# Shaping an antibody interface against ribosomal protein bL21

The starting design was an antibody Fv modelled against the large ribosomal subunit protein bL21 of Corynebacterium aurimucosum, sitting across an acidic loop and its neighbouring strands. Every structure and binding outcome here came from computation, not from experiment.

Target sequence: MYAIVKTGGKQYKVAEGDLVKVEKIEGEPGSSVALTPVLLVDGATVKSKAADLEKVSVSAEIVEQGKGPKIDILKYKNKTGYKRRLGHRQPVTTLKITGIK

Starting design: VH: EVKLQQSGAELVKPGASVKLSCTASGFTVTDDLIHWVKQRPGQGLEWIGRIYREFGNIKYDPKFQGKATITVDMYSNIAYLRLTSLTSEDTAVYYCGRRTAETGLDLWGAGTTVTVSS VL: DIELTQSPSSVPVTLGESVSISCRSSTSLVLPGVEIQLYWFLQRPGQSPQLLIYYASNRASGVSDRFSGSGSGTDFTLRISRVEAGDFGVYYCLQTSYAPYTFGSGTKLEIK

This is the structural model for those sequences.
Amino acid sequence: MYAIVKTGGKQYKVAEGDLVKVEKIEGEPGSSVALTPVLLVDGATVKSKAADLEKVSVSAEIVEQGKGPKIDILKYKNKTGYKRRLGHRQPVTTLKITGIK
Amino acid sequence: EVKLQQSGAELVKPGASVKLSCTASGFTVTDDLIHWVKQRPGQGLEWIGRIYREFGNIKYDPKFQGKATITVDMYSNIAYLRLTSLTSEDTAVYYCGRRTAETGLDLWGAGTTVTVSS
Amino acid sequence: DIELTQSPSSVPVTLGESVSISCRSSTSLVLPGVEIQLYWFLQRPGQSPQLLIYYASNRASGVSDRFSGSGSGTDFTLRISRVEAGDFGVYYCLQTSYAPYTFGSGTKLEIK
């Protein structure tokens, strides 16, 4: 069984027990998060309509607040060309999926 | 069954250190949050800090920075609280508790009494 | 640091009565998409704390339906109906929305 959830404008395929890195969700490690399902697949059963998904709950736990992979952001400022490499890492939240339905 | 077994009472001298243990049974100590809580005689509960999973994510109340150190040993399945430079202010019962995302802080040890006497 | 103010600090109660205990947070505990990190505990004399309510309104496993929690934001209430002898002790709220985590000052429920 798995679900597709939407958070932070992105979609993620999740199953119970998965560790998933998502766009930052404010909260302390150990906090419970409700994720919005857009699809549930359970064997031959598929739920995709909003009315069917109202009864579906996807729960997760915040495991870690951190940064994603380091990326180099090239900035051109005041005609300095490739002058500034910003060591930038997007804020991400690591979730553990604790339950689906 | 799941439980937290805390070490026995400690009688210690001012200025000494003590290391309290909290042994997990029925779950792996690094799978959930382990909290440490202090309660002085006749007083309320004070959160000391918590350690989360094998990620080494540790957070303390600033009041306990430098006083308390929380560790886990995943091979023995024990969480520890070390207290240093003990004073009479450290005389208290110290609890460990497990928190899960499903039910919160539902499992507590029985507490360890630390008495600091001159 | 978030301050949790409990009221009353103590309340004498006759067996069979109902009582409400308040916990007020200095700032909102609501975070979008996150369960409210507000808990209620009972500590009976000589015992470790027992979880009663998690996430403001959910009863912990094995806790009587005489206990109910309500509230959101900054104001939270624990209601105890038909108080029994086992209900006497000190009640604490706890927030874990923001570190450092903080307990309320406690409300002592005592026999009248």

Binder residues carry HC (heavy chain) or LC (light chain); all others belong to the target. Numbering runs sequentially along each chain rather than following an antibody scheme.

At the target loop, HC Arg50 formed a salt bridge with Glu28, LC Tyr101 hydrogen-bonded to that same glutamate, and HC Arg99 bonded to the backbone of Pro29. On the strands, HC Tyr52 and HC Arg53 engaged Glu61, while LC Glu35, LC Gln37 and LC Tyr55 covered Ser31 and Ser32.

## Step 1

After HC Arg99Glu and LC Tyr98Arg, the binder was predicted to bind far more loosely. HC Arg99, in CDR-H3, had bonded to Pro29 and rested against Gly30, whereas LC Tyr98 only grazed Glu28. The variant could not be placed reliably. Glutamate cannot donate arginine's hydrogen bond and brings negative charge toward an acidic loop, though either swap could have been responsible.

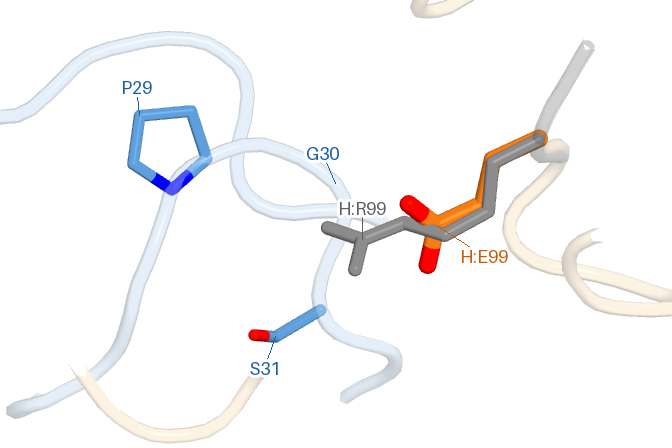
HC Arg99Glu is overlaid on the earlier pose near Pro29 and Gly30, with the old side chain gray, the new one orange and target residues blue. These views use one predicted model apiece and draw its polar contacts as dashes; the description keeps to bonds found in a majority of the models.

## Step 2

Computationally, the binder carrying HC Tyr52Trp, LC Pro32Phe and LC Ala99Lys bound very unfavorably compared with the running best. HC Tyr52, in CDR-H2, had hydrogen-bonded to Glu61 and lain against Pro29 and Val63; the other two positions were peripheral. No dependable pose emerged. All three side chains grew, so crowding is one possible explanation.

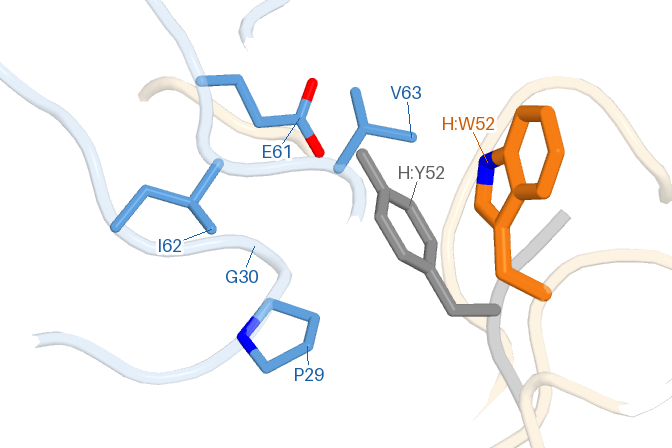
HC Tyr52Trp is overlaid on the earlier pose beside Pro29, Glu61 and Val63.

## Step 3

The predicted outcome for HC Tyr52Phe with HC Asn57Val, against the running best, was a wash. Phenylalanine, lacking the hydroxyl, lost the Glu61 bond and kept only the Val63 contact. The valine settled against Pro29, and HC Phe55 reached Leu19, perhaps compensating with nonpolar packing. Neither swap was kept.

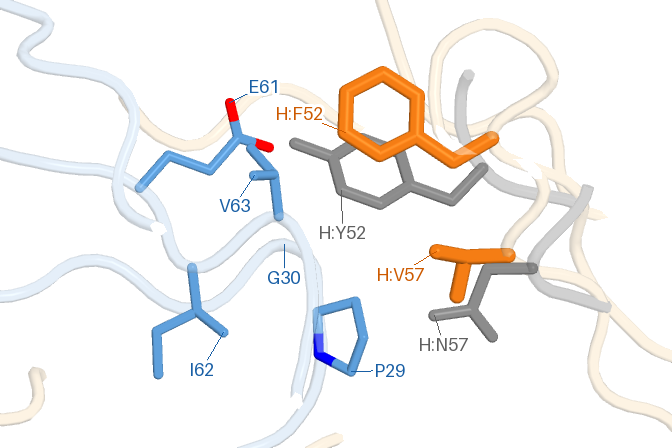
HC Tyr52Phe and HC Asn57Val appear with Pro29, Glu61 and Val63.

## Step 4

After HC Leu33Tyr and LC Tyr98Arg, modelled binding was much weaker. HC Leu33, in CDR-H1, had brushed Pro29 and Gly30, where a larger ring may not fit, but the variant's placement was uncertain. LC Tyr98Arg also featured in step 1, making it a suspect too.

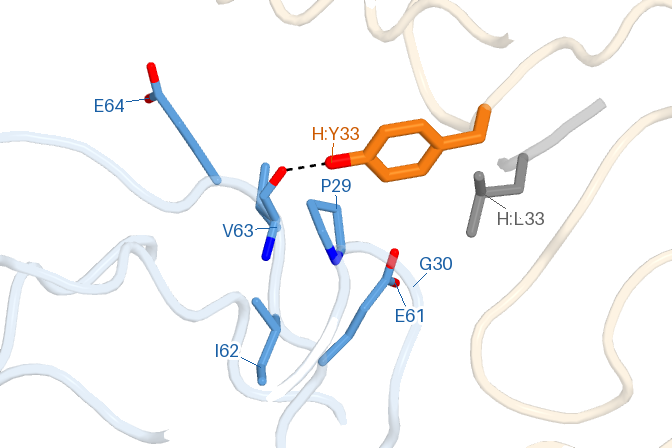
HC Leu33Tyr is shown near Pro29, Gly30 and Glu61.

## Step 5

In the calculation, the binder with HC Tyr52Gly and HC Arg53Ser compared very poorly with the running best. Together the swaps removed the side chains supplying both the hydrogen bond and the salt bridge to Glu61. No clear pose remained, plausibly because CDR-H2 had given up too much of its hold.

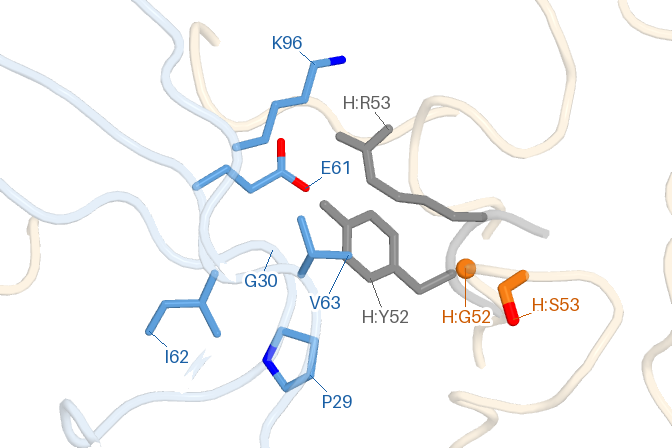
HC Tyr52Gly and HC Arg53Ser are drawn with Glu61, Val63 and Lys96.

## Step 6

The computed result for HC Leu33Arg, HC Glu102Val and LC Leu31Lys was a large loss. LC Leu31 had leaned on Glu26, while the heavy-chain pair made only glancing contacts. With no trustworthy pose, the cause stayed unclear, but adding positive charge near this acidic surface was evidently not enough.

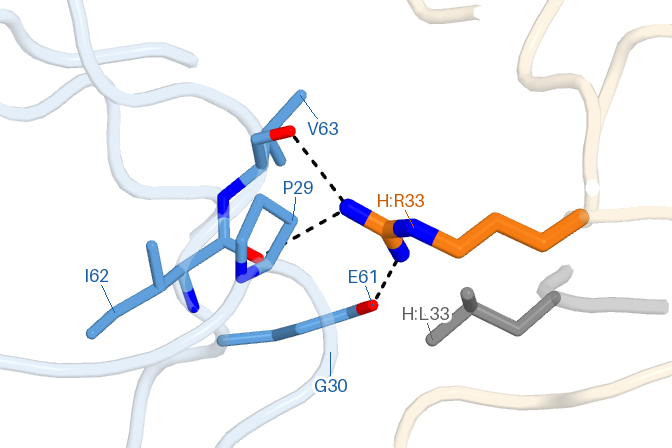
HC Leu33Arg appears beside Pro29, Gly30 and Glu61.

## Step 7

After HC Tyr52Ser, HC Arg99Ile and LC Ala99Gly, the binder was expected to hold far less tightly. Its position could not be settled. Serine lacks the ring that had spanned Pro29, Glu61 and Val63, and isoleucine's side chain cannot hydrogen-bond to the loop backbone, so both may have contributed.

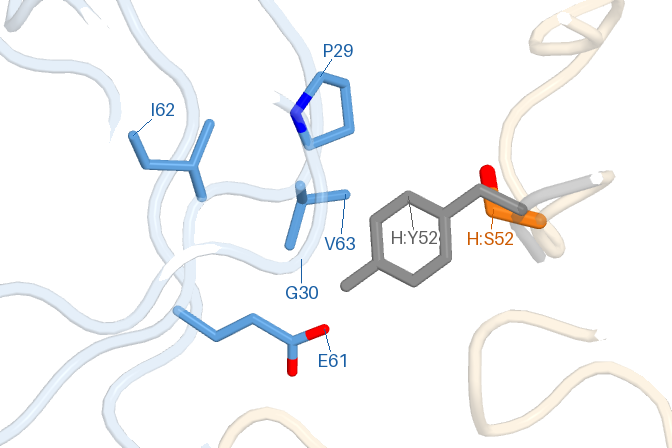
HC Tyr52Ser is superimposed on the earlier pose near Pro29, Glu61 and Val63.

## Step 8

Computationally, the binder carrying HC Arg99Ile, LC Tyr55Ile and LC Tyr101His bound unfavorably compared with the running best. The original residues had engaged Pro29, Ser32 and Glu28, respectively. The shorter histidine might not reach Glu28, although no reliable pose was available to check. The starting design remained the running best.

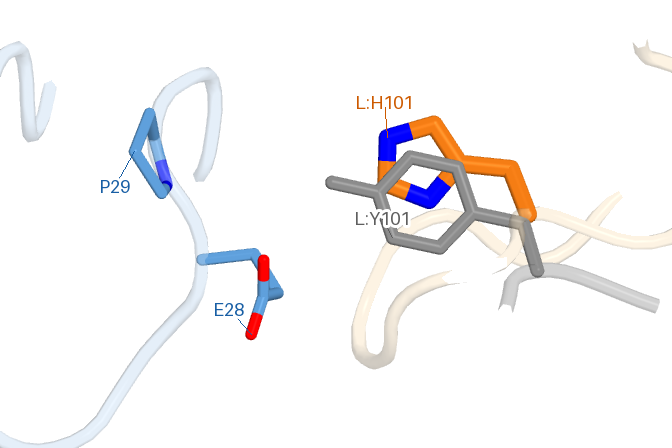
LC Tyr101His is shown with Glu28 and Pro29.

## Step 9

The predicted outcome for HC Arg53Ser with LC Leu31Gln was a gain, and both were carried forward. The arginine had paired with Glu61 but also lay near the positive Lys96; serine made no lasting contact. The glutamine only skimmed Glu26 and Gly27. Elsewhere, HC Phe55 gained packing against Leu19, HC Ala101 against Ser32, and HC Glu102 against Thr98.

Relieved repulsion and this new packing may have outweighed the salt bridge. The contrast with step 5 points to removal of HC Tyr52 as the likelier problem there.

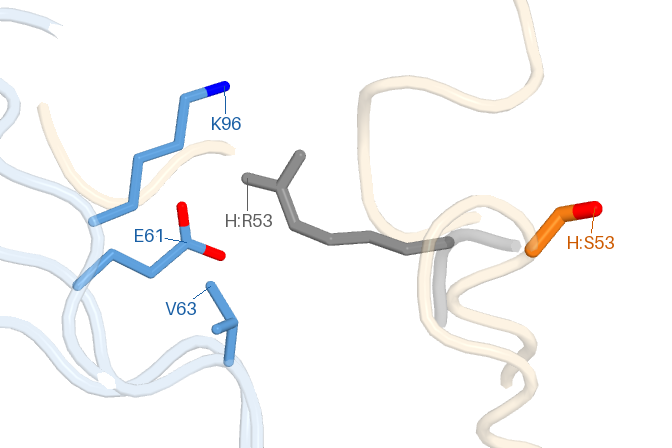
HC Arg53Ser appears with Glu61, Val63 and Lys96.

## Step 10

After HC Glu102Tyr and LC Gln31His, the binder was predicted to bind more loosely. Histidine sat more closely against Glu26 and Gly27, but tyrosine kept little of glutamate's contact with Thr98, and HC Ala101 left Ser32. The losses in CDR-H3 may have mattered more than the gains at the loop.

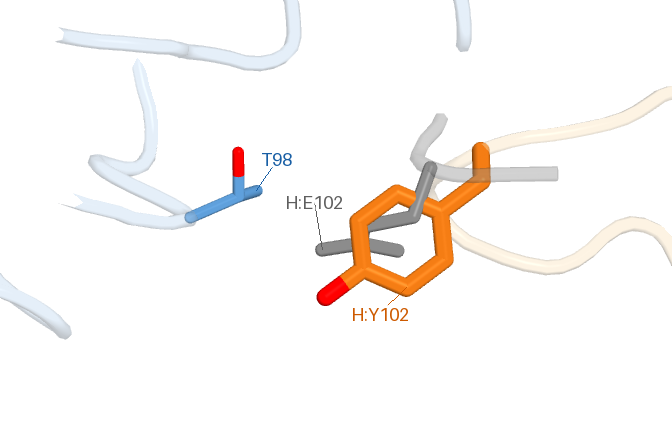
HC Glu102Tyr is drawn beside Thr98.

## Step 11

In the model, the binder with HC Glu102Asn, LC Gln31Tyr and LC Glu35Asn bound less well than the running best. The asparagines added hydrogen bonds to Thr98 and Ser32, respectively, and tyrosine covered Glu26 and Gly27. These contacts do not explain the decline: more hydrogen bonds need not mean a better design.

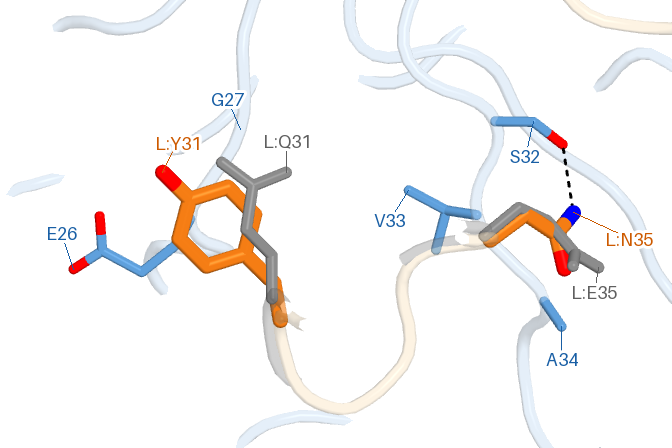
LC Glu35Asn and LC Gln31Tyr are shown with Glu26, Gly27 and Ser32.

## Step 12

The computed result for HC Asp31Lys with LC Tyr55Trp was a gain, giving a new running best. In CDR-L2, tryptophan rested on Ser32 as tyrosine had. HC position 31 made no stable contact before or after, and CDR-H3 lost packing against Ser32 and Thr98. A broader ring or better long-range charge matching might have helped, but the contacts leave this unexplained.

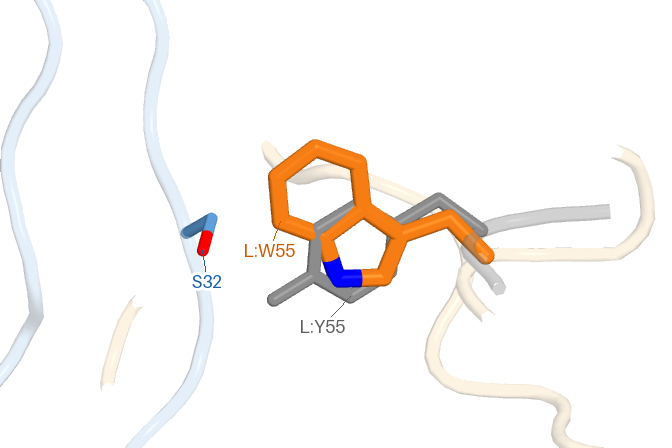
LC Tyr55Trp appears beside Ser32.

## Step 13

After HC Arg99His, LC Gly33Arg and LC Thr96Arg, the binder was predicted to bind tighter, and all three were kept. HC Arg99 by then only rested against Gly30; histidine preserved that contact and added a bond to its backbone.

Both light-chain positions had been making faint contacts. Now LC Arg33 reached from CDR-L1 to hydrogen-bond with Thr7 and lie along Ile25, while LC Arg96, in CDR-L3, bonded to the Pro29 backbone. HC Glu102 also gained a bond to Thr98. Well-placed donors probably helped, though no single swap can take the credit.

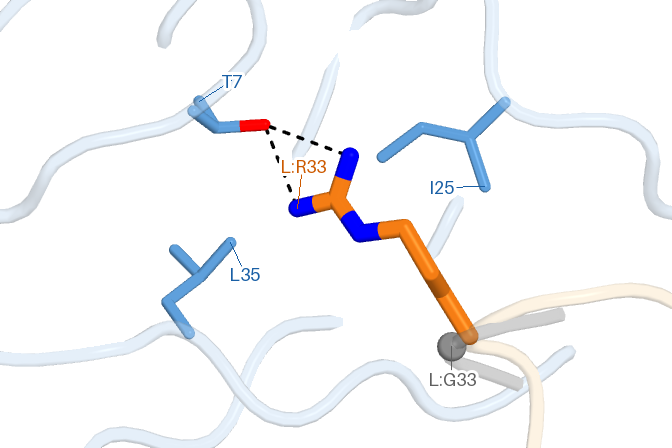
LC Gly33Arg is shown with Thr7, Ile25 and Leu35.

## Step 14

Computationally, the binder carrying HC Phe55Met, LC Arg33Tyr and LC Arg96Tyr bound comparably to the running best, which stayed unchanged. Methionine kept Val63 but lost Leu19. LC Tyr33 retained Ile25 and traded the Thr7 bond for a backbone bond with Ala34, while LC Tyr96 still bonded to Pro29. Gains elsewhere, including a salt bridge from HC Lys59 to Glu28, may have balanced the losses.

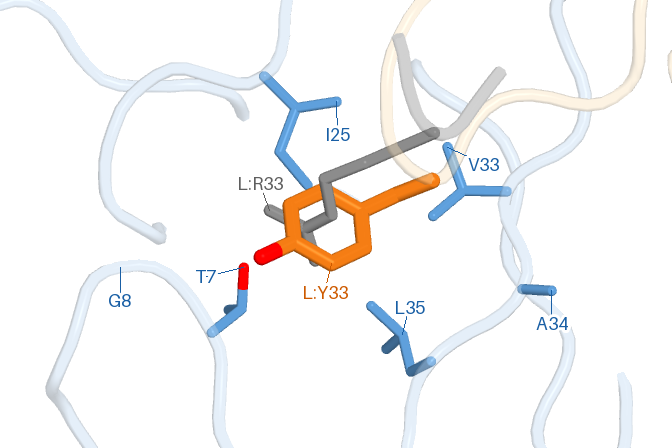
LC Arg33Tyr is drawn with Thr7, Ile25 and Ala34.

## Step 15

The predicted outcome for HC Lys31Leu, HC Phe55Trp and LC Val34Tyr was a large loss. Leucine made no steady contact, and tryptophan retained Leu19 and Val63. Tyrosine pressed against Gly27, Ser31 and Val33, where valine had sat lightly, while neighbouring LC Glu35 lost its backbone bond and packing with Ser32. The added bulk may have pried CDR-L1 from that strand.

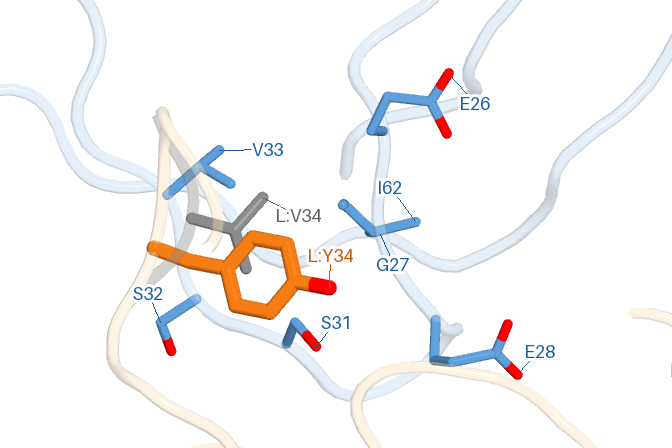
LC Val34Tyr appears with Gly27, Ser31, Ser32 and Val33.

## Step 16

After HC Phe55Leu, LC Gln31Thr and LC Gln37Tyr, modelled binding was far weaker. HC Phe55 had bridged Leu19 and Val63, LC Gln31 had skimmed the loop, and LC Gln37 had lain against Ser31. Lost hydrophobic coverage or crowding at Ser31 could be responsible, but no convincing pose was found.

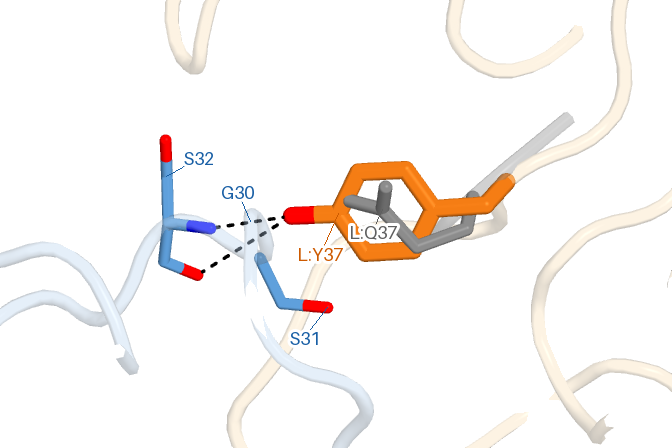
LC Gln37Tyr is shown beside Gly30, Ser31 and Ser32.

## Step 17

In the calculation, the binder with HC Phe55Ile and LC Ser97Leu fared much worse than the running best. Isoleucine contacted Val63 and Glu64 but lost Leu19, while leucine, like serine, scarcely met Glu28. HC Arg50 lost its Pro29 packing and HC Glu102 its Thr98 bond, suggesting a wider shift at the interface.

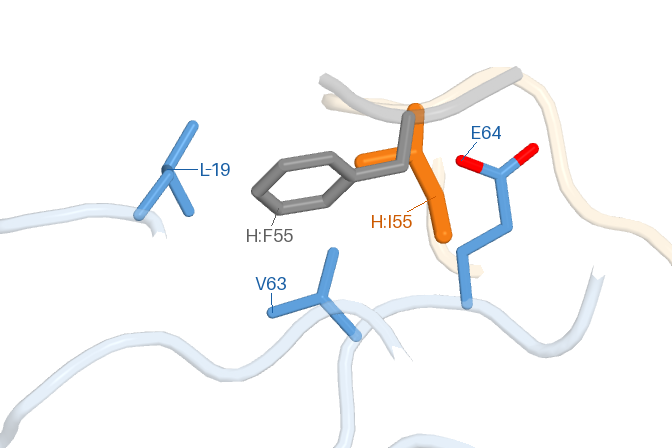
HC Phe55Ile is drawn with Leu19, Val63 and Glu64.

## The final design and what the target wants

The design from step 13 was best overall, with predicted binding far better than at the start. It carried HC Asp31Lys, HC Arg53Ser, HC Arg99His, LC Leu31Gln, LC Gly33Arg, LC Tyr55Trp and LC Thr96Arg.

Final design: VH: EVKLQQSGAELVKPGASVKLSCTASGFTVTKDLIHWVKQRPGQGLEWIGRIYSEFGNIKYDPKFQGKATITVDMYSNIAYLRLTSLTSEDTAVYYCGRHTAETGLDLWGAGTTVTVSS VL: DIELTQSPSSVPVTLGESVSISCRSSTSLVQPRVEIQLYWFLQRPGQSPQLLIYWASNRASGVSDRFSGSGSGTDFTLRISRVEAGDFGVYYCLQRSYAPYTFGSGTKLEIK

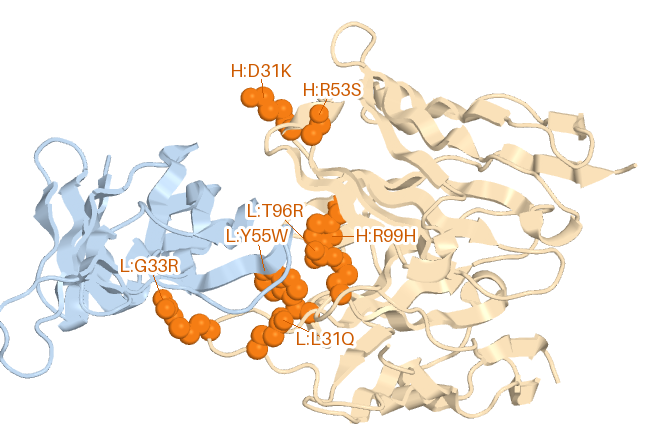
The final complex is shown with the target pale blue, the binder pale orange and side chains that differ from the start as orange spheres.

The predictions favored hydrogen-bond donors around the acidic loop: HC Arg50 and LC Tyr101 at Glu28, with LC Arg96 and HC His99 at the backbones of Pro29 and Gly30. On the strands they favored aromatic rings, with HC Tyr52 over Glu61 and Val63, HC Phe55 across Leu19 and Val63, and LC Trp55 on Ser32. Polar residues completed the interface: LC Glu35 paired with the Ser32 backbone, LC Gln37 met Ser31, HC Glu102 bonded to Thr98, and the long LC Arg33 reached Thr7 and Ile25.

Because the swaps came in groups, the warnings are tentative. The predictions leaned against positive charge beside Lys96, tiny residues or tryptophan at HC 52, glutamate or isoleucine at HC 99, branched aliphatic residues at HC 55, and replacing HC Glu102. They also disfavored designs with LC Arg98 or extra bulk at HC 33, LC 34 or LC 37.